User: The target is a DUF3240 domain-containing protein from Alteromonadales.

Target sequence: MFSSSLVFTFIVPKKHKDDVIDQLMLSDIASGFNIFPIMGYSKKHSAFSLEEQVRGYKDMLKFEVVIEQCELEKLKEELKLLFTTIKIRYWTTTITETGHL

Starting nanobody, numbered sequentially: EVQLLESGGGEVQPGGSLRLSCAASGFDVSDKLMSWYRQAPGKQREWVSHIYRTDFTKYAESVKGRFTISRDNAKNTLYLQMSSLRAEDTAVYYCARLVYDEDFHGFVWGQGTLVTVKP

Predicted complex (target, then binder):
């Protein structure tokens, strides 16, 4: 079995949207991606603004990128430069089948 | 209309310094990922540096520690400070803006400015 497709998913603060899009558009790996606005709830509010602390969540963006397993480490390296001062949560999900209709 | 105009190239001795400028019009340099590329005679255009919208910078390994990308948002100008210049730095240097929309994905280039490092 050779490489298989997976979804690389990561969560970023909204302020990083444009830099992340620029980096993905520069990348030879990502042919496309999806962005989802989300409400990021956390029990730890140390990084929340005063308004965010009152409402209880932070406006975040979830990115989903379909890649091959062999491309994962390089994509992580390309994105890592953007987040030297914050930690970015990510995970991968295997894809049983992908294609176009 | 978007325009990029490079200047500041010239002849310099090895170990010397130059500052390249790129005057932009039609957009704000602070709102875009901006880059420098260079092309030596007979070679492919190669990446030199990026400056991201949040002011993070990235450099090609061959120039790291010698070149500094920056911008002056009030003058709408991108800079490349070059120091410790070597013969292999001889090239036409291009300012570039990353563009992606429905019809186009790639860089918009300036005309270029020649840097010659004499032996």
């Amino acid at each position: 079995m050779f490489s298989s497709s997976l979804v690389f998913t990561f969560i970023v603060p909204k302020k990083h949207k444009d830099d992340v899009i620029d980096q993905l558009m520069l990348s030879d790996i990502a042919s496309g991606f999806n962005i989802f606005p989300i409400m990021g709830y956390s029990k730890k509010h140390s990084a929340f603004s005063l308004e965010e602390q009152v409402r209880g969540y932070k406006d975040m963006l979830k990115f989903e990128v379909v890649i091959e397993q062999c491309e994962l480490e390089k994509l992580k390296e390309e994105l890592k430069l953007l987040f030297t001062t914050i930690k970015i949560r990510y995970w991968t999900t295997t894809i049983t089948e992908t294609g176009h209709l | 209309e978007v325009q990029l105009l490079e200047s500041g190239g010239g002849e310099v001795q090895p170990g010397g310094s130059l500052r390249l400028s790129c005057a932009a019009s039609g957009f704000d340099v602070s709102d875009k990922l901006m880059s420098w590329y260079r092309q030596a005679p007979g070679k492919q255009r190669e990446w030199v540096s990026h400056i991201y919208r949040t002011d993070f910078t990235k450099y090609a390994e061959s120039v790291k520690g010698r070149f500094t990308i920056s911008r002056d948002n009030a003058k709408n100008t991108l800079y490349l400070q070059m120091s410790s210049l070597r013969a292999e730095d001889t090239a036409v240097y291009y300012c570039a803006r990353l563009v992606y929309d429905e019809d186009f994905h790639g860089f918009v280039w300036g005309q270029g400015t020649l840097v010659t490092v004499k032996p």

Expert: All structures and binding effects here are inferred by computation, not observed.

User: Round 1 is T54P, in the nanobody's CDR2, where T54 touches and hydrogen-bonds to target D19. What happens?

Expert: It ranks far worse than the start, which remains the template. No reliable binding mode emerges. Proline has neither a hydroxyl nor a backbone NH to offer the aspartate, and it may also distort the loop.

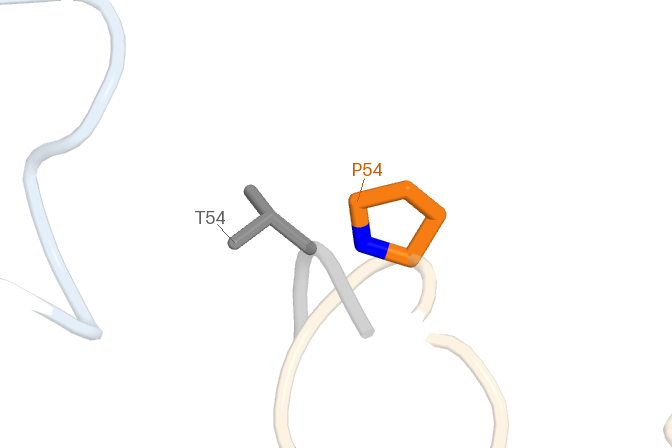
T54P, with the old side chain gray and the new one orange; target residues, blue in close-ups, are too distant to appear. Only one of the repeated predictions is pictured each time, with dashes for its possible hydrogen bonds; only those that persist from model to model count as bonds in the text.

User: Round 2 is F56S+L98N+Y100E+H105M. F56 in CDR2 touches target L82. In CDR3, L98 meets target D22 and L26, Y100 meets I21, D22 and M25, and H105 meets M25.

Expert: The set is predicted to destabilize the complex greatly, leaving its geometry uncertain. Lost hydrophobic surface and a glutamate near target D22 are plausible causes, though neither is isolated.

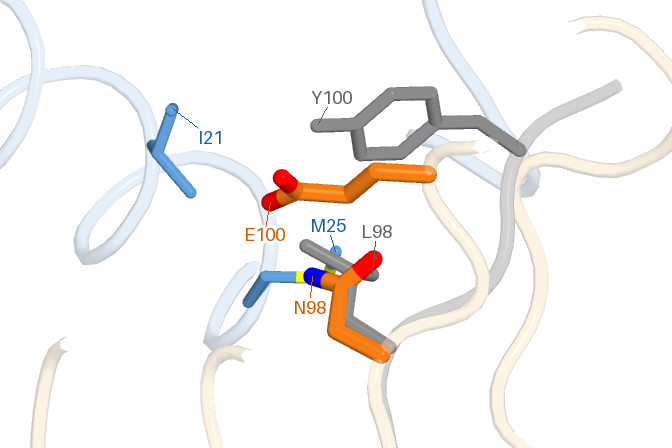
Y100E and L98N, with target I21 and M25.

User: Round 3 is T54S+L98F+H105L. T54 bonds to target D19, L98 lies against D22 and L26, and H105 touches M25 and bonds to its backbone.

Expert: This outperforms the start in silico and becomes the template. S54 hydrogen-bonds to target D19 through both side chain and backbone, F98 covers target M25 and L26, and L105 keeps the M25 contact without the bond. The ring may suit that nonpolar patch, but the credit belongs to the set.

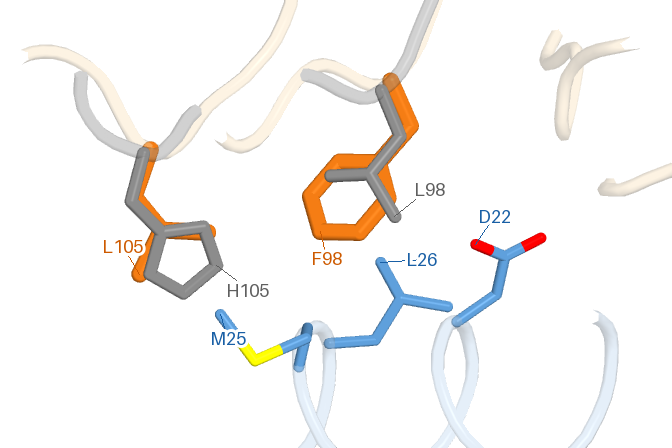
L98F and H105L, with target D22, M25 and L26.

User: Round 4 is Y52R+R53L+F56Y+Y100T. In CDR2, Y52 touches target D19, Q23 and L82, while R53 bonds to target D19 and forms a salt bridge with D22. F56 meets target L82, and Y100 spans I21, D22 and M25.

Expert: It ranks far worse, and the nanobody cannot be placed with confidence. Giving up two aromatic contacts and a salt bridge together probably removes too much.

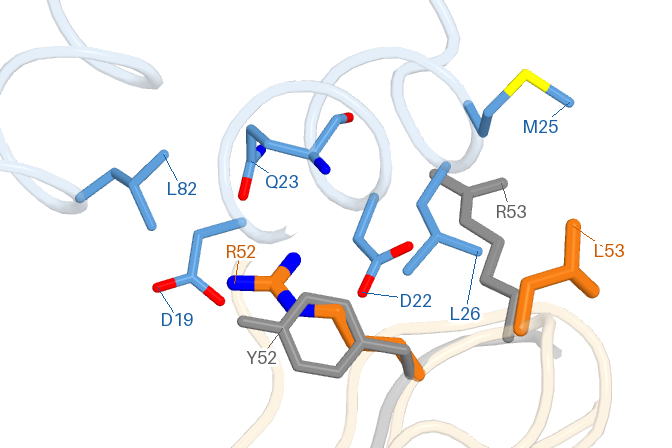
Y52R and R53L, with target D19, D22, Q23 and L82.

User: What about round 5, L33K+S54Y+K58G+L105W? L33 in CDR1 rests on target D22 and L26. S54, K58 in CDR2 and L105 contact target D19, L81 and M25, respectively.

Expert: The combination is predicted to be strongly deleterious. There is no dependable structure to explain why, though larger side chains at 54 and 105, or a charge at 33, may fit poorly.

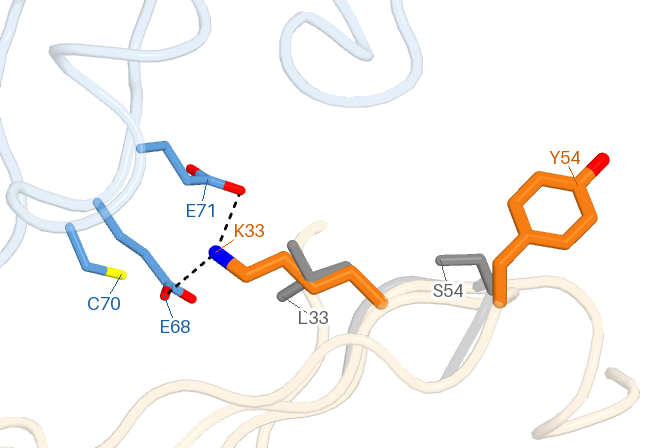
L33K and S54Y, with target E68, C70 and E71.

User: Round 6 is K58N alone, replacing the lysine that leans on target L81.

Expert: It is predicted to be neutral, so the template keeps K58. Asparagine only grazes target L81, suggesting that the lysine's contact and charge contribute little.

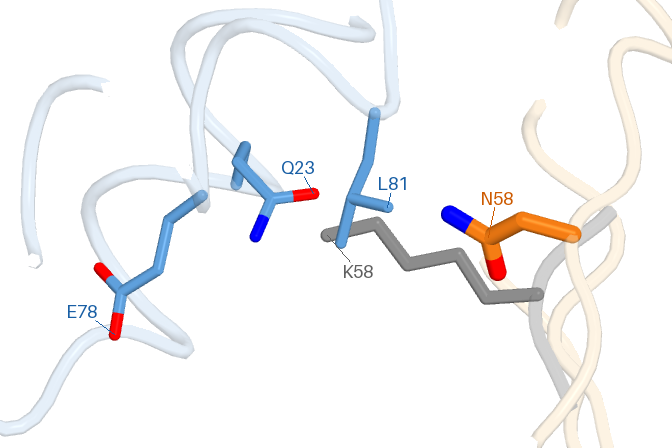
K58N, with target Q23, E78 and L81.

User: Round 7 takes L33K by itself, at the leucine beside target D22 and L26.

Expert: It underperforms severely in silico, with no convincing bound arrangement. Lysine could in principle pair with target D22, but this spot probably needs a nonpolar side chain. The mutation could by itself account for round 5.

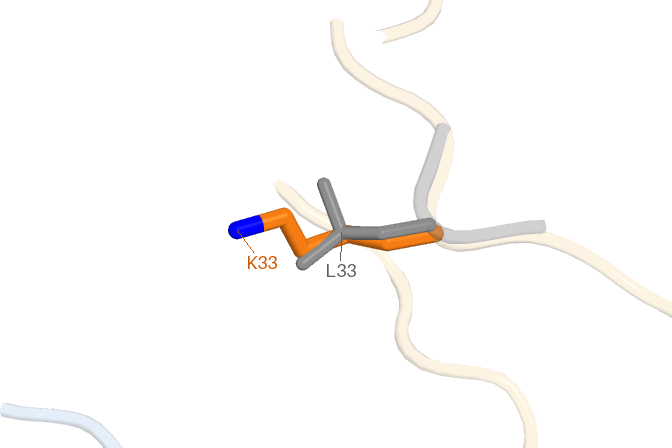
L33K, with no target residue near enough to draw.

User: Round 8 is F56I. The phenylalanine sits against target L82. How does isoleucine compare?

Expert: It is predicted to stabilize the complex and joins the template. I56 reaches both L81 and L82 on the target in this model. A branched aliphatic side chain may nestle against these helical leucines better than a flat ring.

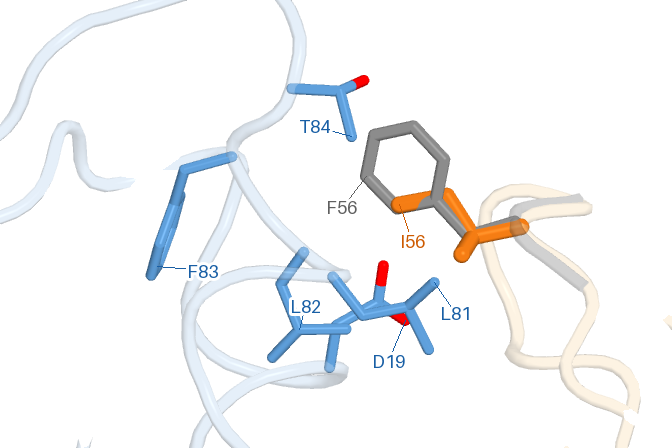
F56I, with target residues including L81 and L82.

User: Round 9 is L105H, returning to histidine where leucine touches target M25.

Expert: It ranks about the same, and L105 stays. Histidine keeps the contact and regains the hydrogen bond to the target's M25 backbone, perhaps just repaying the cost of shedding water. This suggests that round 3 owes its gain to T54S, L98F or both.

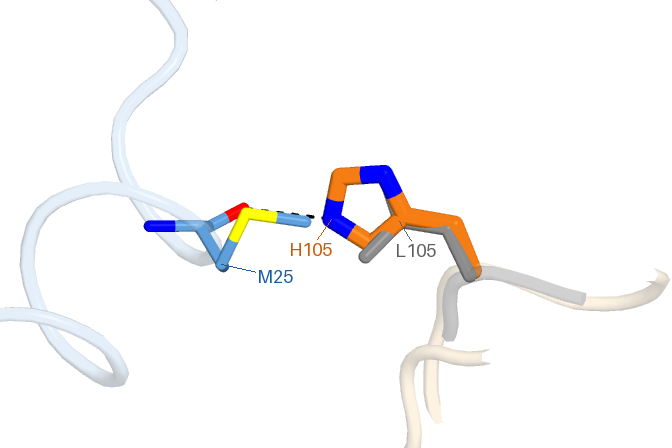
L105H, with target M25.

User: Round 10 is D28A+K32Y+K58A+L105H. D28 and K32, in CDR1, have no lasting contact with the target. K58 touches target L81, and L105 touches M25.

Expert: This ranks better, and all four mutations enter the template. A28 and Y32 still make no consistent contact, and H105 bonds to the target's M25 backbone. A58 touches target L81, as does the nanobody's framework residue W47 now. Alanine might make room for that tryptophan, but the contacts do not settle which mutation helps.

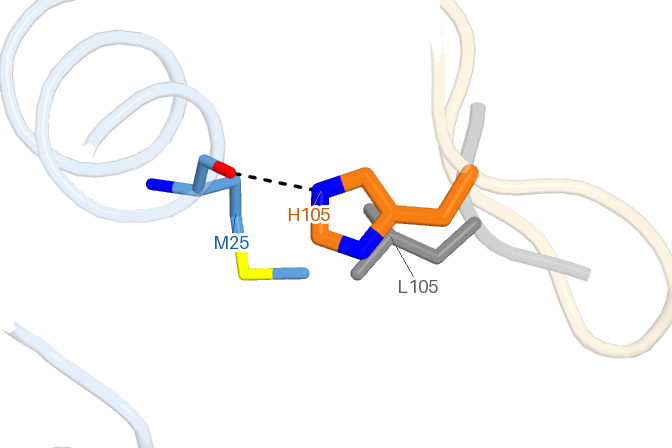
The L105H mutation beside target M25.

User: Round 11 is Y100F. The tyrosine lies across target I21, D22 and M25 and hydrogen-bonds to D22.

Expert: The change is predicted to be neutral, and Y100 is retained. Phenylalanine loses the bond but touches the same residues, so the ring appears to matter more than the hydroxyl.

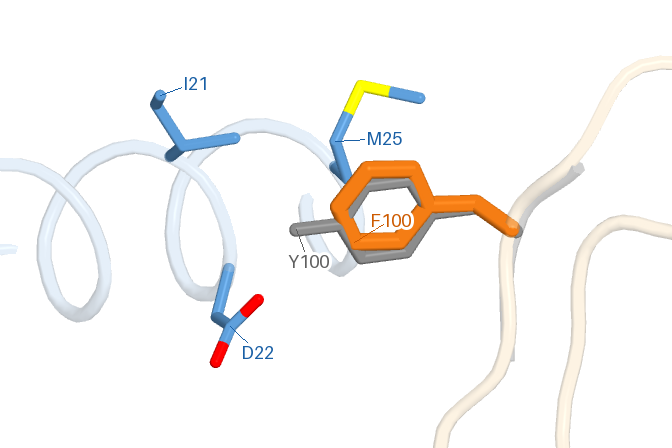
Y100F, with target I21, D22 and M25.

User: Round 12 is Y52F+S54D+F107L. Y52 touches target D19, Q23 and L82, bonding to Q23. S54 bonds to target D19, and F107 in CDR3 rests on target L26.

Expert: It ranks far worse. F52 keeps its packing without the hydrogen bond, D54 puts a negative charge beside target D19, and L107 hardly reaches target L26. Repulsion between the aspartates is a likely contributor, though any of the three could cost something.

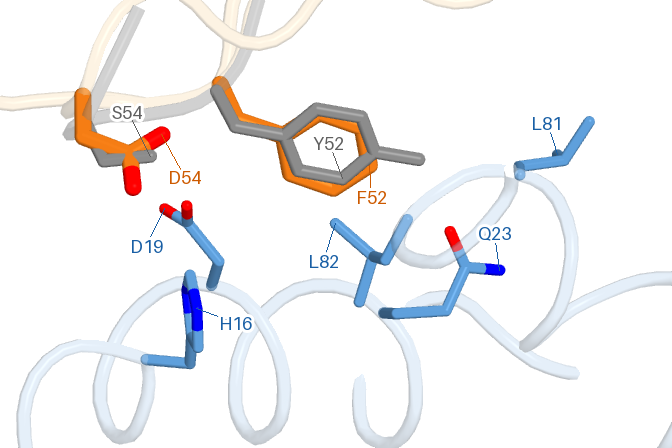
Y52F and S54D, with target residues including D19, Q23 and L82.

User: Round 13 is Y52A alone, at the tyrosine spanning target D19, Q23 and L82.

Expert: It underperforms the template in silico. A52 only brushes target D19, and two other contacts disappear: nanobody W47 with target L81, and nanobody H50 with target L26. The tyrosine seems to support the surrounding interface as well as making contacts itself.

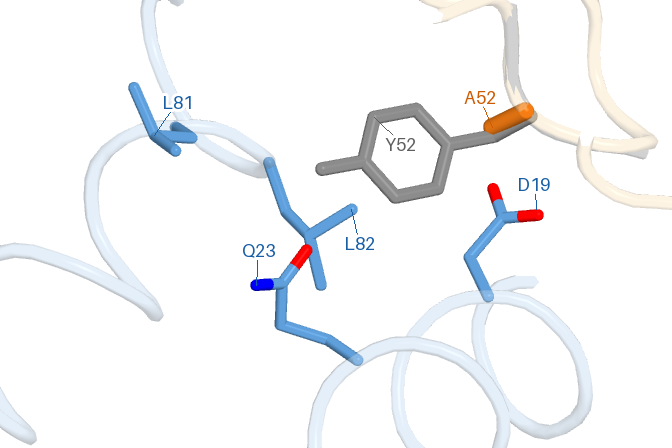
Y52A, with target D19, Q23, L81 and L82.

User: Round 14 is R53P+H105P+F107W. R53 engages target D19 and D22, H105 bonds to the target's M25 backbone, and F107 meets target L26.

Expert: These are predicted to destabilize the complex greatly, and no trustworthy placement results. The prolines may remove hydrogen bonds and bend both loops, while tryptophan's own effect is unknown.

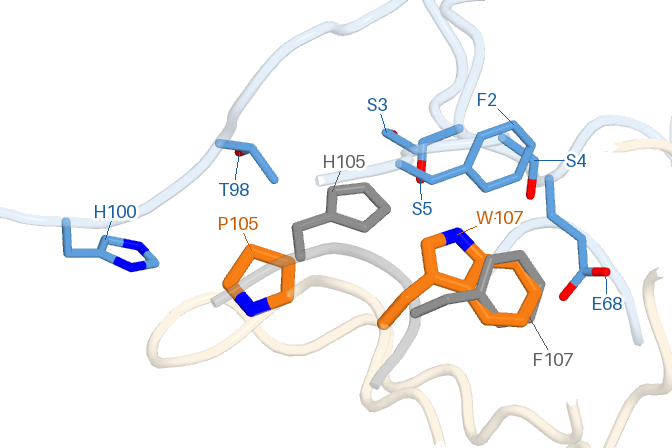
F107W and H105P, with target residues including F2, E68 and H100.

User: Round 15 is Y52R+S54Y+F98Y+F107W. Y52 and S54 bond to target Q23 and D19, respectively. F98 covers target M25 and shares L26 with F107.

Expert: The variant ranks far worse, with no well-defined complex. Crowding near target D19 and L26 is plausible. Y52R, S54Y and F107W each recur in poorly ranked sets, but none is tested alone.

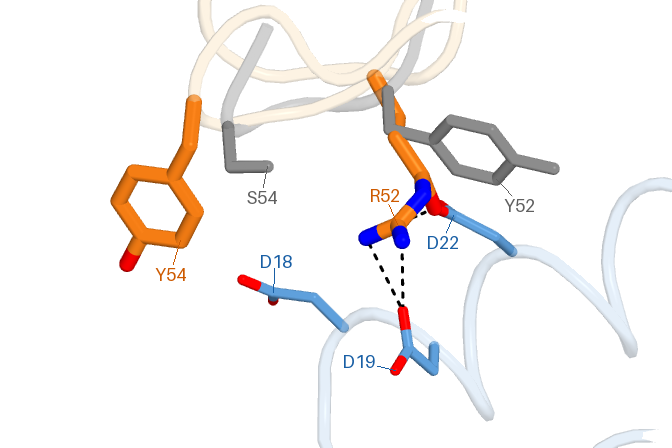
Y52R and S54Y, with target D18, D19 and D22.

User: Round 16 is Y52F+R53S+Y100R. Y52 bonds to target Q23, R53 to D19 and D22, and Y100 covers target I21, D22 and M25.

Expert: The set is predicted to be deleterious and is not kept. R100 forms salt bridges with target D18 and D22 and touches I21, while nanobody F98 gains contact with D22. However, R100 leaves target M25, F52 loses target Q23, and S53 only skims target D18 and D19. The new charge pairs apparently do not offset those losses.

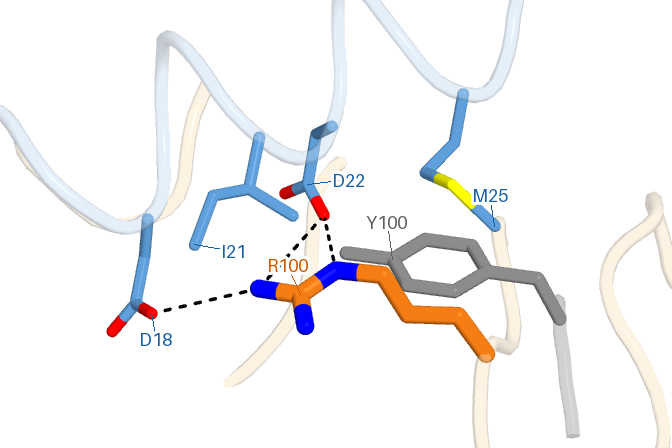
Y100R, with target D18, I21, D22 and M25.

User: Which design is best overall?

Expert: The round 10 template, which ranks far better than the start and has a confidently predicted interface. It carries D28A+K32Y+T54S+F56I+K58A+L98F, with position 105 back at histidine.

Final sequence: EVQLLESGGGEVQPGGSLRLSCAASGFAVSDYLMSWYRQAPGKQREWVSHIYRSDITAYAESVKGRFTISRDNAKNTLYLQMSSLRAEDTAVYYCARFVYDEDFHGFVWGQGTLVTVKP

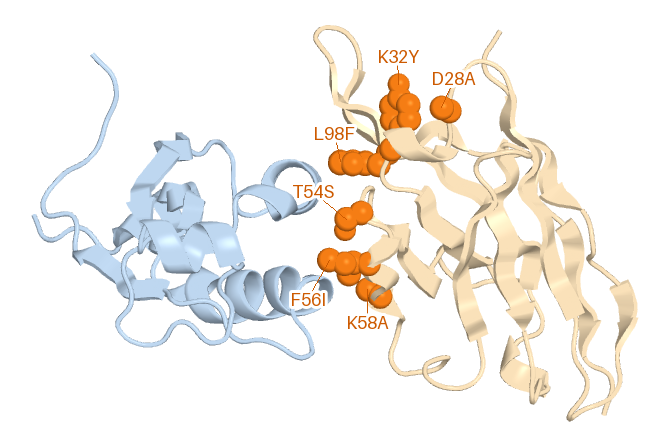
The final complex, with the target pale blue, the nanobody pale orange and side chains that differ from the start as orange spheres.

User: What does this target want from a binder?

Expert: The predictions favor polar partners for the target's helical D19, D22 and Q23, with hydrophobic cover for M25, L26, L81 and L82. In the nanobody's CDR2, that means tyrosine at 52, isoleucine at 56 and probably a small hydrogen-bond donor at 54. In CDR1, leucine at 33 is much preferred to lysine. Arginine at 53 and aromatic rings at 98, 100 and 107 also look favorable, although that evidence comes largely from combined mutations. Positions 58 and 105 tolerate some variation, and the hydroxyl at 100 appears dispensable.

The predictions argue against lysine at 33, proline at 54 and alanine at 52. Less directly, they disfavor acidic side chains beside the target's aspartates, bulk at 54, and trading established packing for new salt bridges.